Fitting a nanobody to the strands of an anti-anti-sigma factor

A site made of beta strands and loops poses two chemical problems at once. Its nonpolar side chains need a partner of matching shape, while its backbone and polar groups need new hydrogen bonds for any they give up with water. The target here, an anti-anti-sigma factor from Gammaproteobacteria, presents this mixture to a 122-residue nanobody.

The target sequence: MKGRILTARLDDVEYINFIGVVRYSDCSGLEAYINQLFQSPKGVNEIAINLENADMLDSTALGLLARISIEFKKATDKQPVIFVKKGELAHILRRVCFDQVFRIVTSQQNKSDLETTQNLNFIELASVHVDENKVLESVLLAHKNLADISKDNLHFYTDISKVLAK

The starting nanobody: QVQLQESGGGLVQAGGSLRLSCAVSGSIYRYVTMDWYRQAPGKQRELVASLSAFLETKYADSVKGRFTITRDNAKNTVYLQMNSLKPEDTAVYYCHAEAVTYDGDDDAKDYWGQGTQVTVSS

Backbone model:
Amino acid sequence: MKGRILTARLDDVEYINFIGVVRYSDCSGLEAYINQLFQSPKGVNEIAINLENADMLDSTALGLLARISIEFKKATDKQPVIFVKKGELAHILRRVCFDQVFRIVTSQQNKSDLETTQNLNFIELASVHVDENKVLESVLLAHKNLADISKDNLHFYTDISKVLAK
Amino acid sequence: QVQLQESGGGLVQAGGSLRLSCAVSGSIYRYVTMDWYRQAPGKQRELVASLSAFLETKYADSVKGRFTITRDNAKNTVYLQMNSLKPEDTAVYYCHAEAVTYDGDDDAKDYWGQGTQVTVSS
Repeated sequence: MKGRILTARLDDVEYINFIGVVRYSDCSGLEAYINQLFQSPKGVNEIAINLENADMLDSTALGLLARISIEFKKATDKQPVIFVKKGELAHILRRVCFDQVFRIVTSQQNKSDLETTQNLNFIELASVHVDENKVLESVLLAHKNLADISKDNLHFYTDISKVLAK
Repeated sequence: QVQLQESGGGLVQAGGSLRLSCAVSGSIYRYVTMDWYRQAPGKQRELVASLSAFLETKYADSVKGRFTITRDNAKNTVYLQMNSLKPEDTAVYYCHAEAVTYDGDDDAKDYWGQGTQVTVSS
């Protein structure tokens, strides 16, 4: 399923919803959104990130999530909240040390067939083609963000840096 | 620890309205899906309405258009507004917080209130 990233704000809470297979090509709007979010004079009190409908996140997407945690910690001294189903993605989040910088909420509930209505006004972030040099810069920065949250993530940054130096 | 306390039940004539309240103690309130269930005598407990942390709602077909679930995060309270009540809505209504696990806590468990009686007379 094609990756989509949607955002909404209600009162003092920012909601970010990840859907499908999210790759670096889906993340250009997210990076701009993060810049705007943390430079805004309105501020932010809570950030809720829904990964329950995400199939996969690549290391660029994970690195941008890490950036959210770093910036939110600086601004508020709090951790953002991630919602994720038990399974492979929750396991990946622990492997990249997100349990150190996010509050991770896991549900393993089978829900009824009843029709679901969304009452937040989500806006989909743009997924745009960018030139190769800007993609590369974003990938490097995302991997640096992963390394910044834990030394156990340093291999993401060093491996990609070696590839790019060739 | 999460504790749930329902109020607002009572006796009402058909066609009337009631608003149930569920006061939620604990810091996890805004991060969990909150539900209302009901159980009539001799029947199984059934889901009436559900409201997720991301403000997604679900309603049983039998109450759709008549009942509305909302939450007030400032008051840590969930509401069920029940309009156009029918005798078949007579039941004990339960507030429910769905099971979640926080990092570092391996025990996921749901939380139930003790229930509030709603009786709709003909």

All structures and binding changes described here are computed predictions, not laboratory observations. Residues are numbered sequentially along each chain, without an antibody numbering scheme. A script picks the mutations and applies them to the current lead, the best design so far, and they carry forward only if the result replaces that lead.

At the start, the nanobody touches the target with all three binding loops. In CDR1, Tyr31 rests on target Val81 and Phe83. In CDR2, Phe54 sits among target Tyr15, Ala48, Asn50 and Phe83, while Leu55 and Thr57 pair their backbones with target Asn119 and Thr117. CDR3 runs along the target strand from Ile104 to Thr106.

Design 1 combines Y31I, D35E and F54S, and it underperforms the start by a wide margin in silico. Ser54 keeps only target Asn50 among the phenyl ring's partners, Ile31 just grazes target Phe83, and position 35 makes no lasting contact in either form. The nanobody shifts, and its Thr101 loses a backbone hydrogen bond to target Thr106. Removing two rings probably leaves too much nonpolar surface uncovered, though their separate effects are unknown.

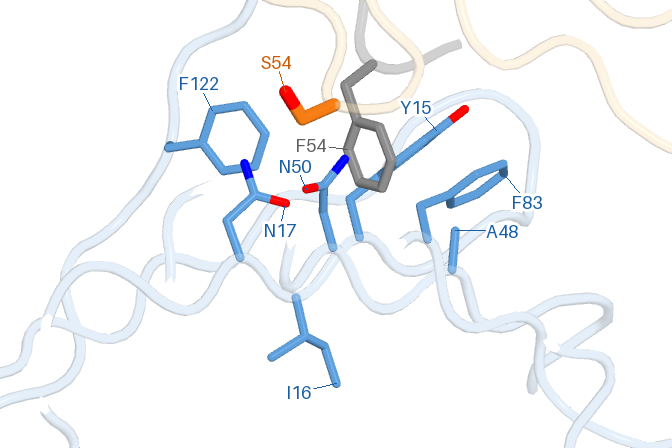
F54S, with the old side chain in gray, the new one in orange, and target residues including Tyr15, Asn50 and Phe83 in blue. Only one of the repeated predictions is pictured each time, with dashes for its possible hydrogen bonds; the text counts only contacts that most of the models share.

With L55G and D103N in design 2, the modelled interaction gets weaker. Gly55 preserves the backbone bonds to target Asn119 but has no side chain to lay against target Leu120. In CDR3, Asn103 bonds to target Ile104 just as aspartate does, although neighboring Tyr102 leaves target Val105. Lost packing seems the likelier cost, perhaps along with glycine's flexibility.

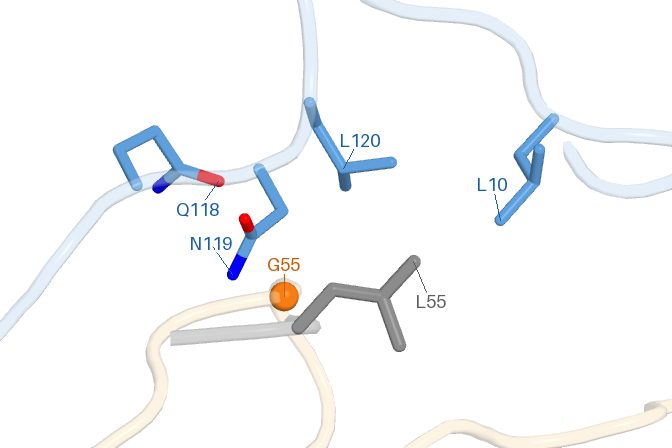
L55G beside target Leu10, Asn119 and Leu120.

Design 3, carrying A53L and L55N, is far inferior by the score. In the current lead, these CDR2 residues touch target Phe83 and Leu120, respectively. The mutant cannot be placed reliably on the target, so there are no new contacts to interpret, and crowding by the larger Leu53 is only a guess.

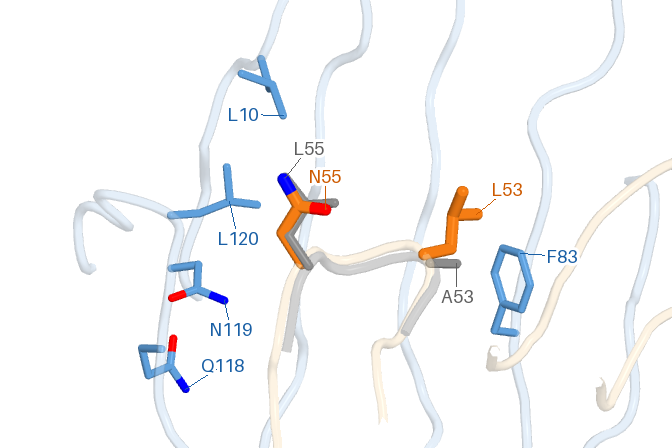
A53L and L55N with target Phe83, Asn119 and Leu120.

F54N and E56T make up design 4, where the modelled interaction becomes much weaker. Asn54 forms hydrogen bonds with target Asn50 and Glu52, and Thr56 trades packing on target Thr116 and Gln118 for a bond to Asn119. Meanwhile, binder Leu55 loses its backbone bonds to that same asparagine. The new polar contacts apparently cannot repay the loss of both the ring and the backbone pairing.

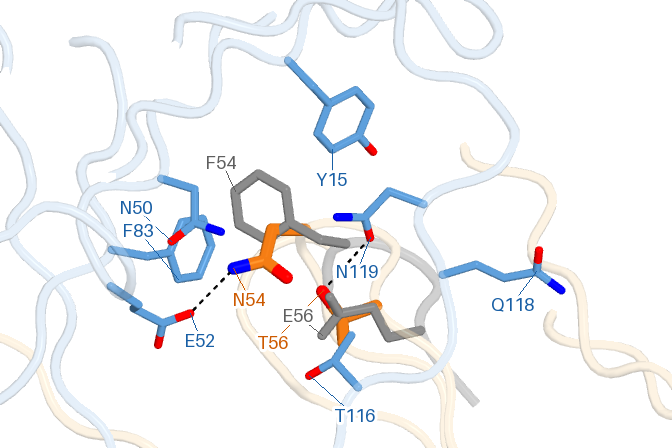
F54N and E56T near target Asn50, Glu52 and Asn119.

Design 5 pairs F54Q with E98S and underperforms in silico. Gln54 reaches target Asn50 and Phe83 but misses Tyr15 and Ala48, and binder Leu55 again lets go of target Asn119. Position 98 in CDR3 only brushes the target before and after. A flexible amide looks like a poor substitute for a flat, nonpolar ring.

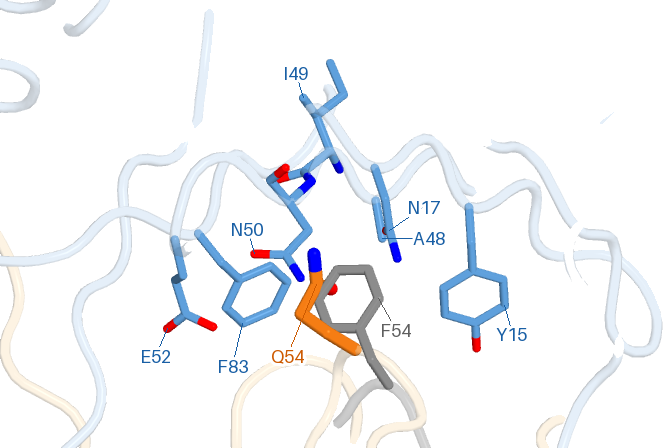
F54Q among target Tyr15, Ala48, Asn50 and Phe83.

For design 6, with T57D, Y59V and V100T, the modelled interaction weakens sharply. Asp57 gives up threonine's bond to target Asn119 but extends the backbone pairing to Gln118, and Val59 pairs with target Glu115. The nanobody shifts, however: Thr100 hardly reaches target Val105, and Thr101 loses its bond to target Thr106. Gains along CDR2 may come at the expense of CDR3.

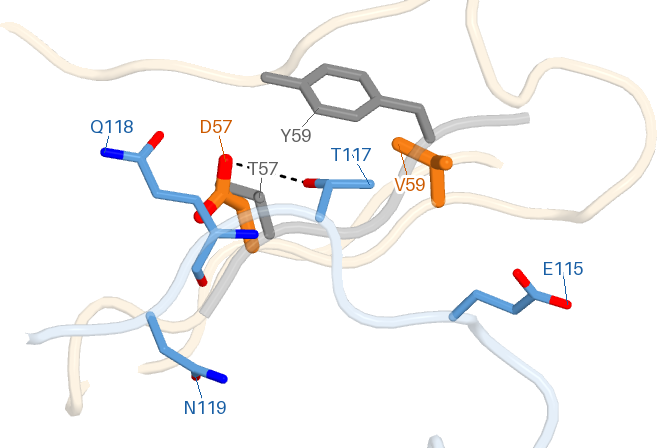
T57D and Y59V along target Glu115, Thr117, Gln118 and Asn119.

Design 7 introduces L55Y and T57L and is about level by the score, so the start remains the current lead. Tyr55 spreads beyond target Leu120 onto Leu10, Tyr15 and Asn119. Leu57 keeps its backbone pairing with target Thr117 but, lacking a hydroxyl, merely leans on target Asn119. Broader packing and lost hydrogen bonding may roughly cancel.

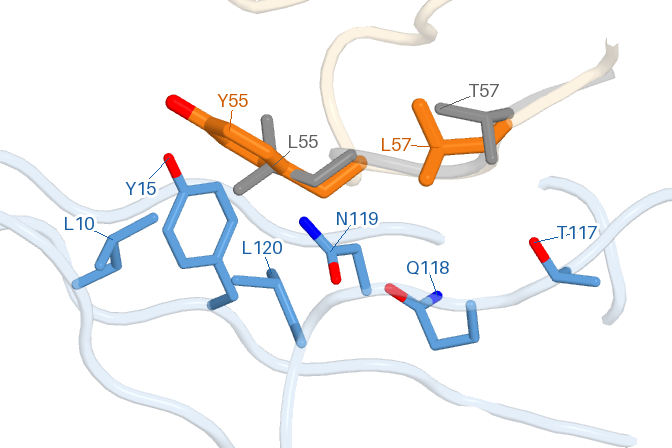
L55Y and T57L with target Leu10, Tyr15, Thr117 and Asn119.

Design 8 brings Y29F, L55F and E56N, and it outperforms the start in silico. Phe55 covers target Leu10 and Tyr15 as well as Leu120, with its backbone bonds to Asn119 intact. Asn56 retains glutamate's packing on target Thr116 and Gln118 and adds a hydrogen bond to the latter. Position 29 has no stable contact either way, so the gain plausibly comes from CDR2 adding contacts without sacrificing any. All three mutations carry forward in the new lead.

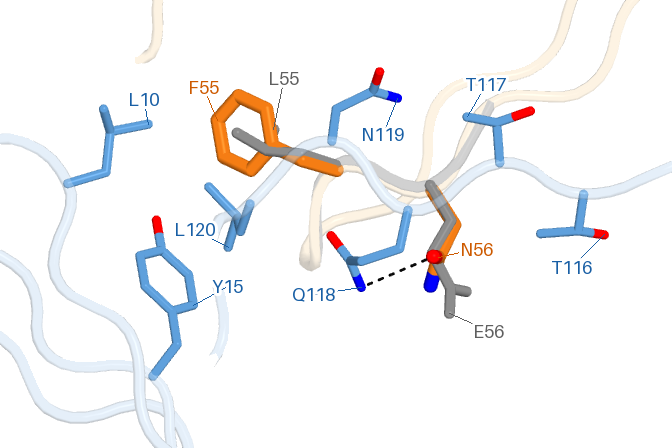
L55F and E56N beside target Leu10, Tyr15, Gln118 and Leu120.

Y31W, K58L and V100L, in design 9, leave the modelled interaction about unchanged and are not kept. Trp31 stays on target Val81 and Phe83, exchanging Arg103 and Val105 for Glu46 and Ala48. Leu58 moves from target Leu114 and Thr116 to Lys111 and Glu115, while Leu100 still touches target Val105. Binder Asp35 gains a salt bridge to target Lys111 as binder Lys64 loses one to target Glu115. These look like even trades.

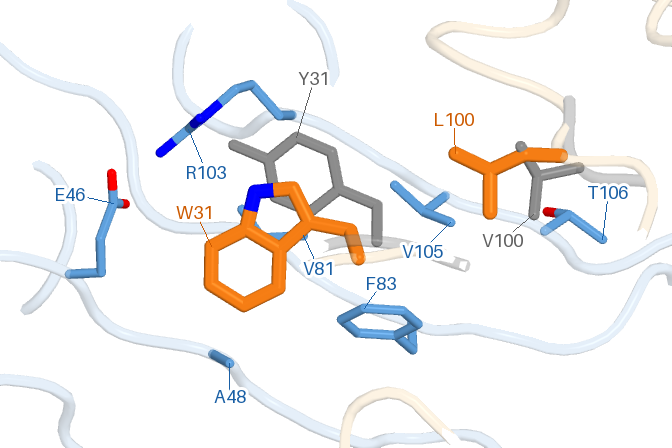
Y31W and V100L near target Glu46, Val81, Phe83 and Val105.

Design 10 contains F54Q, K58H and T101L, and it greatly underperforms the current lead in silico. Gln54 again reaches only target Asn50 and Phe83. His58 makes glancing contact where lysine lies against target Leu114 and Thr116, and Leu101 loses the backbone bond to target Thr106. Several parts of the interface loosen together, so no single mutation can be blamed.

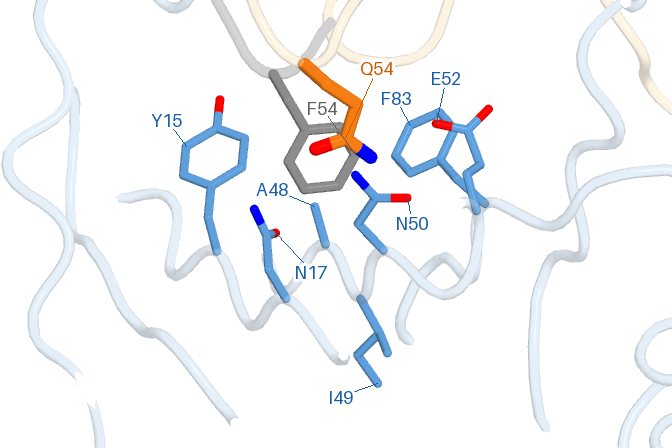
F54Q with target Tyr15, Ile49, Asn50 and Phe83.

Design 11, with Y31M, F55L and A99S, is inferior by the score. Returning to leucine at 55 gives up target Leu10 and Tyr15 and some backbone bonding to Asn119. Met31 holds target Val81 and Val105 but loses Phe83 and Arg103, and Ser99 keeps only its backbone bond to target Gln108. This fits a useful role for Phe55 without isolating it.

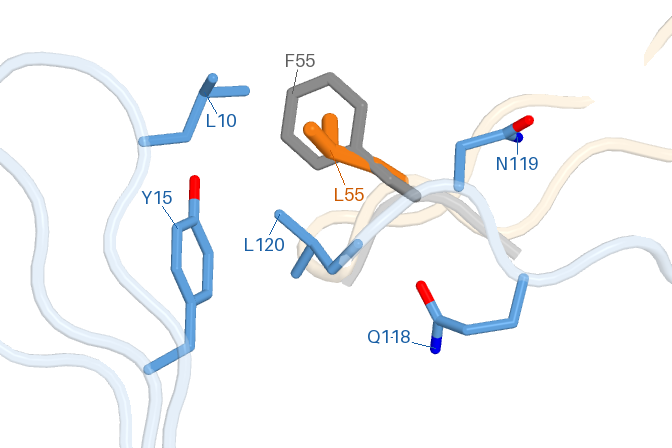
F55L beside target Leu10, Tyr15 and Leu120.

In design 12, Y31I and T33S make the modelled interaction stronger. Ile31 surrenders tyrosine's broad contact and just skims target Phe83, while position 33 stays without a steady partner. The nanobody settles differently, though, bringing its Phe29 onto target Arg103 and its Arg30 onto target Val81, with a salt bridge to Glu46. The smaller side chains may let their CDR1 neighbors engage. Both join the current lead, which suggests that Y31I in design 1 suffers from its different company.

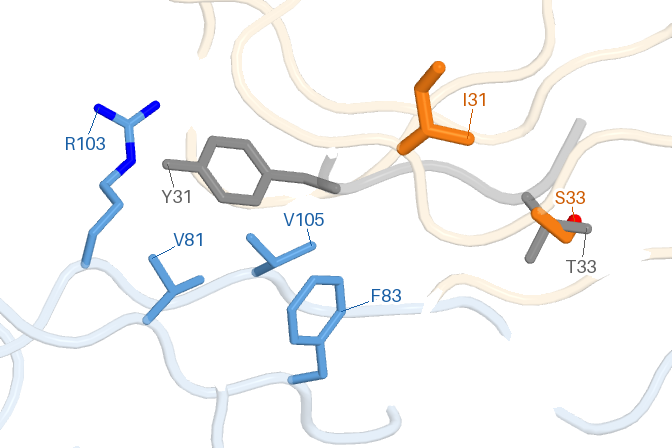
Y31I and T33S with target Val81, Phe83, Arg103 and Val105.

Design 13 applies F54Y and D110S and proves far inferior by the score. Tyr54 keeps most of the ring's packing and adds hydrogen bonds to the backbone of target Ile49 and Asn50. But binder Phe55 leaves target Tyr15, and Ser110 loses aspartate's bond to target Gln108. The hydroxyl may be costly to bury, or the CDR3 loss may matter, but the contacts do not clearly explain so large a drop.

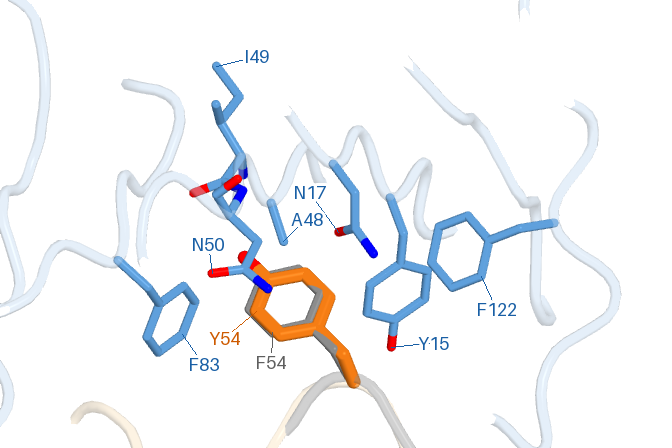
F54Y among target Tyr15, Ile49, Asn50 and Phe83.

V100A and Y102E, in design 14, perform about the same in silico, and the current lead stands. Ala100 still touches target Val105, and residue 102 only grazes target Arg103 in either form, with no salt bridge from the new acid. Binder Arg30 loses target Glu46 as binder Phe29 moves onto it. Both mutated CDR3 positions seem fairly tolerant.

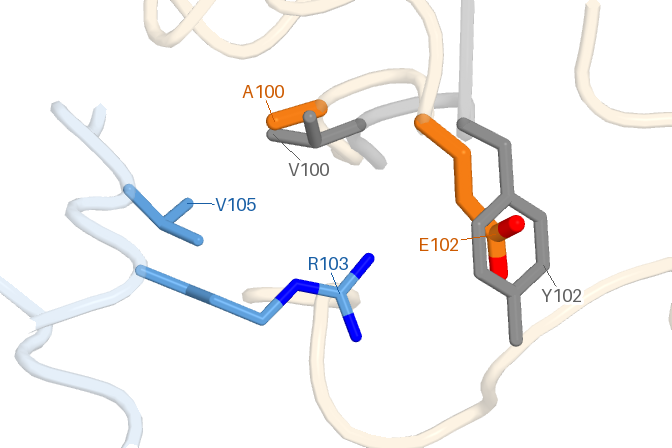
V100A and Y102E next to target Arg103 and Val105.

Design 15 makes F55W and A108L, and the modelled interaction gets much weaker. Trp55 retains phenylalanine's contacts and adds a hydrogen bond to target Tyr15. Binder Leu108 rests on target Ser107 but loses alanine's backbone pairing with target Thr106, and binder Glu98 detaches from target Gln108. Disruption of CDR3 is the more visible explanation, although the bulkier indole could also contribute.

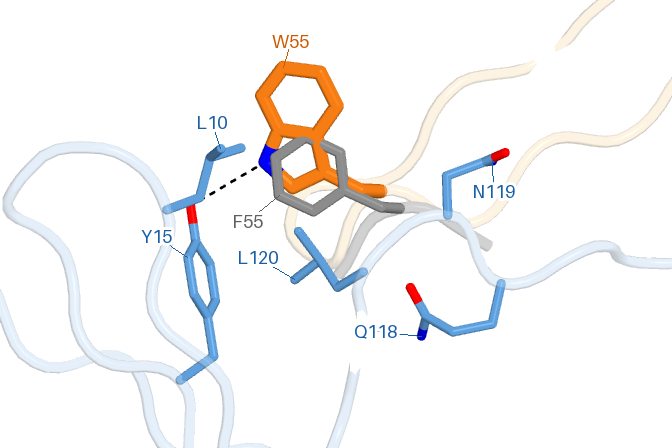
F55W with target Leu10, Tyr15, Asn119 and Leu120.

With I31F and Y59E, design 16 underperforms heavily in silico. Phe31 lies against target Glu46, Val81 and Phe83, but the nanobody moves: its Arg30 leaves target Glu46 and Val81 for Asp12, and its Phe29 leaves target Arg103. Glu59 also loses tyrosine's faint touch on target Leu114. In this arrangement, a ring at 31 may compete with binder Arg30 for the same surface.

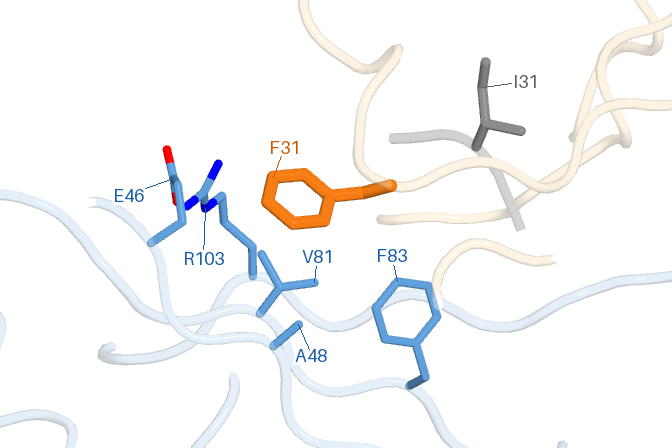
I31F near target Glu46, Val81 and Phe83.

Design 17 combines Y59Q, E98P and D106Y and is greatly inferior by the score. In the current lead, Glu98 forms a salt bridge with target Lys111, while Asp106 forms one with target Arg94 and pairs with the backbone of target Thr106. None of the replacements holds a steady contact, and the nanobody shifts. Losing both acids probably matters, and proline may also distort CDR3.

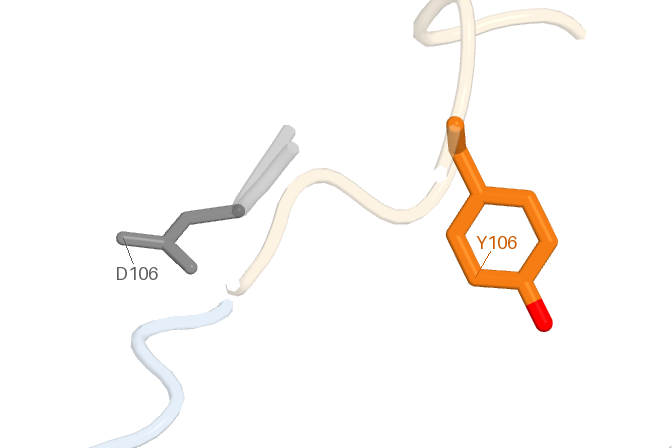
D106Y, with the old binder laid onto the new pose and no target residue near enough to draw.

F54K and Y59R give design 18 a far weaker modelled interaction. Lys54 finds a salt bridge with target Glu52 and still touches Phe83, but abandons Tyr15, Ala48, Ile49 and Asn50. Arg59 only skirts the target loop, and binder Arg30 loses its bridge to target Glu46. A new charge pair apparently does not replace the ring's fit.

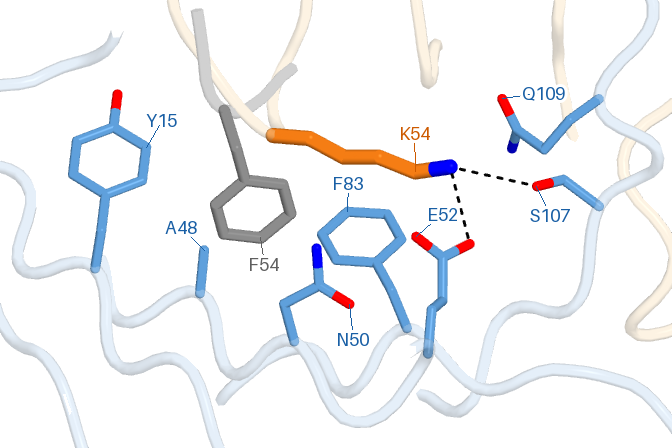
F54K among target Tyr15, Asn50, Glu52 and Phe83.

The best design overall is design 12, which carries Y29F, Y31I, T33S, L55F and E56N and is far superior to the start by the score. Its interface is predicted with confidence.

Its sequence: QVQLQESGGGLVQAGGSLRLSCAVSGSIFRIVSMDWYRQAPGKQRELVASLSAFFNTKYADSVKGRFTITRDNAKNTVYLQMNSLKPEDTAVYYCHAEAVTYDGDDDAKDYWGQGTQVTVSS

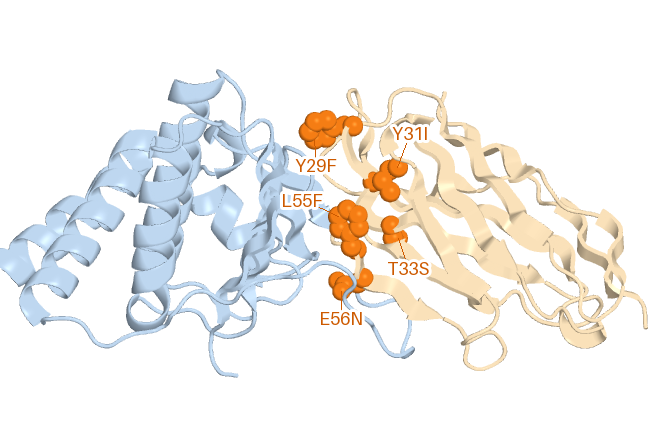
The whole final complex, with the target in pale blue, the binder in pale orange and side chains that differ from the start as orange spheres.

For this target, the predictions favor adjacent phenylalanines in CDR2: Phe54 against target Tyr15, Ala48, Ile49, Asn50 and Phe83, and Phe55 across target Leu10, Tyr15 and Leu120. Beside them, they favor small polar residues, Asn56 and Thr57, that hydrogen bond to the target loop from Thr117 to Asn119. In CDR1, the preferred arrangement combines Ile31 and Ser33 with an Arg30 that reaches target Glu46. CDR3 appears best served by acids at 98 and 106, facing target Lys111 and Arg94, and a small residue at 108 whose backbone pairs with target Thr106. Binder positions 100 and 102 allow more freedom.

Because the mutations come in groups, each preference is an inference. The most consistent warning is against replacing binder Phe54, since every design that does so underperforms in silico, even with tyrosine. Designs that replace binder Tyr59 also fare badly, though its sparse contacts do not explain why. The predictions likewise disfavor glycine or asparagine at binder position 55, and new polar contacts bought at the price of ring packing or existing backbone pairing.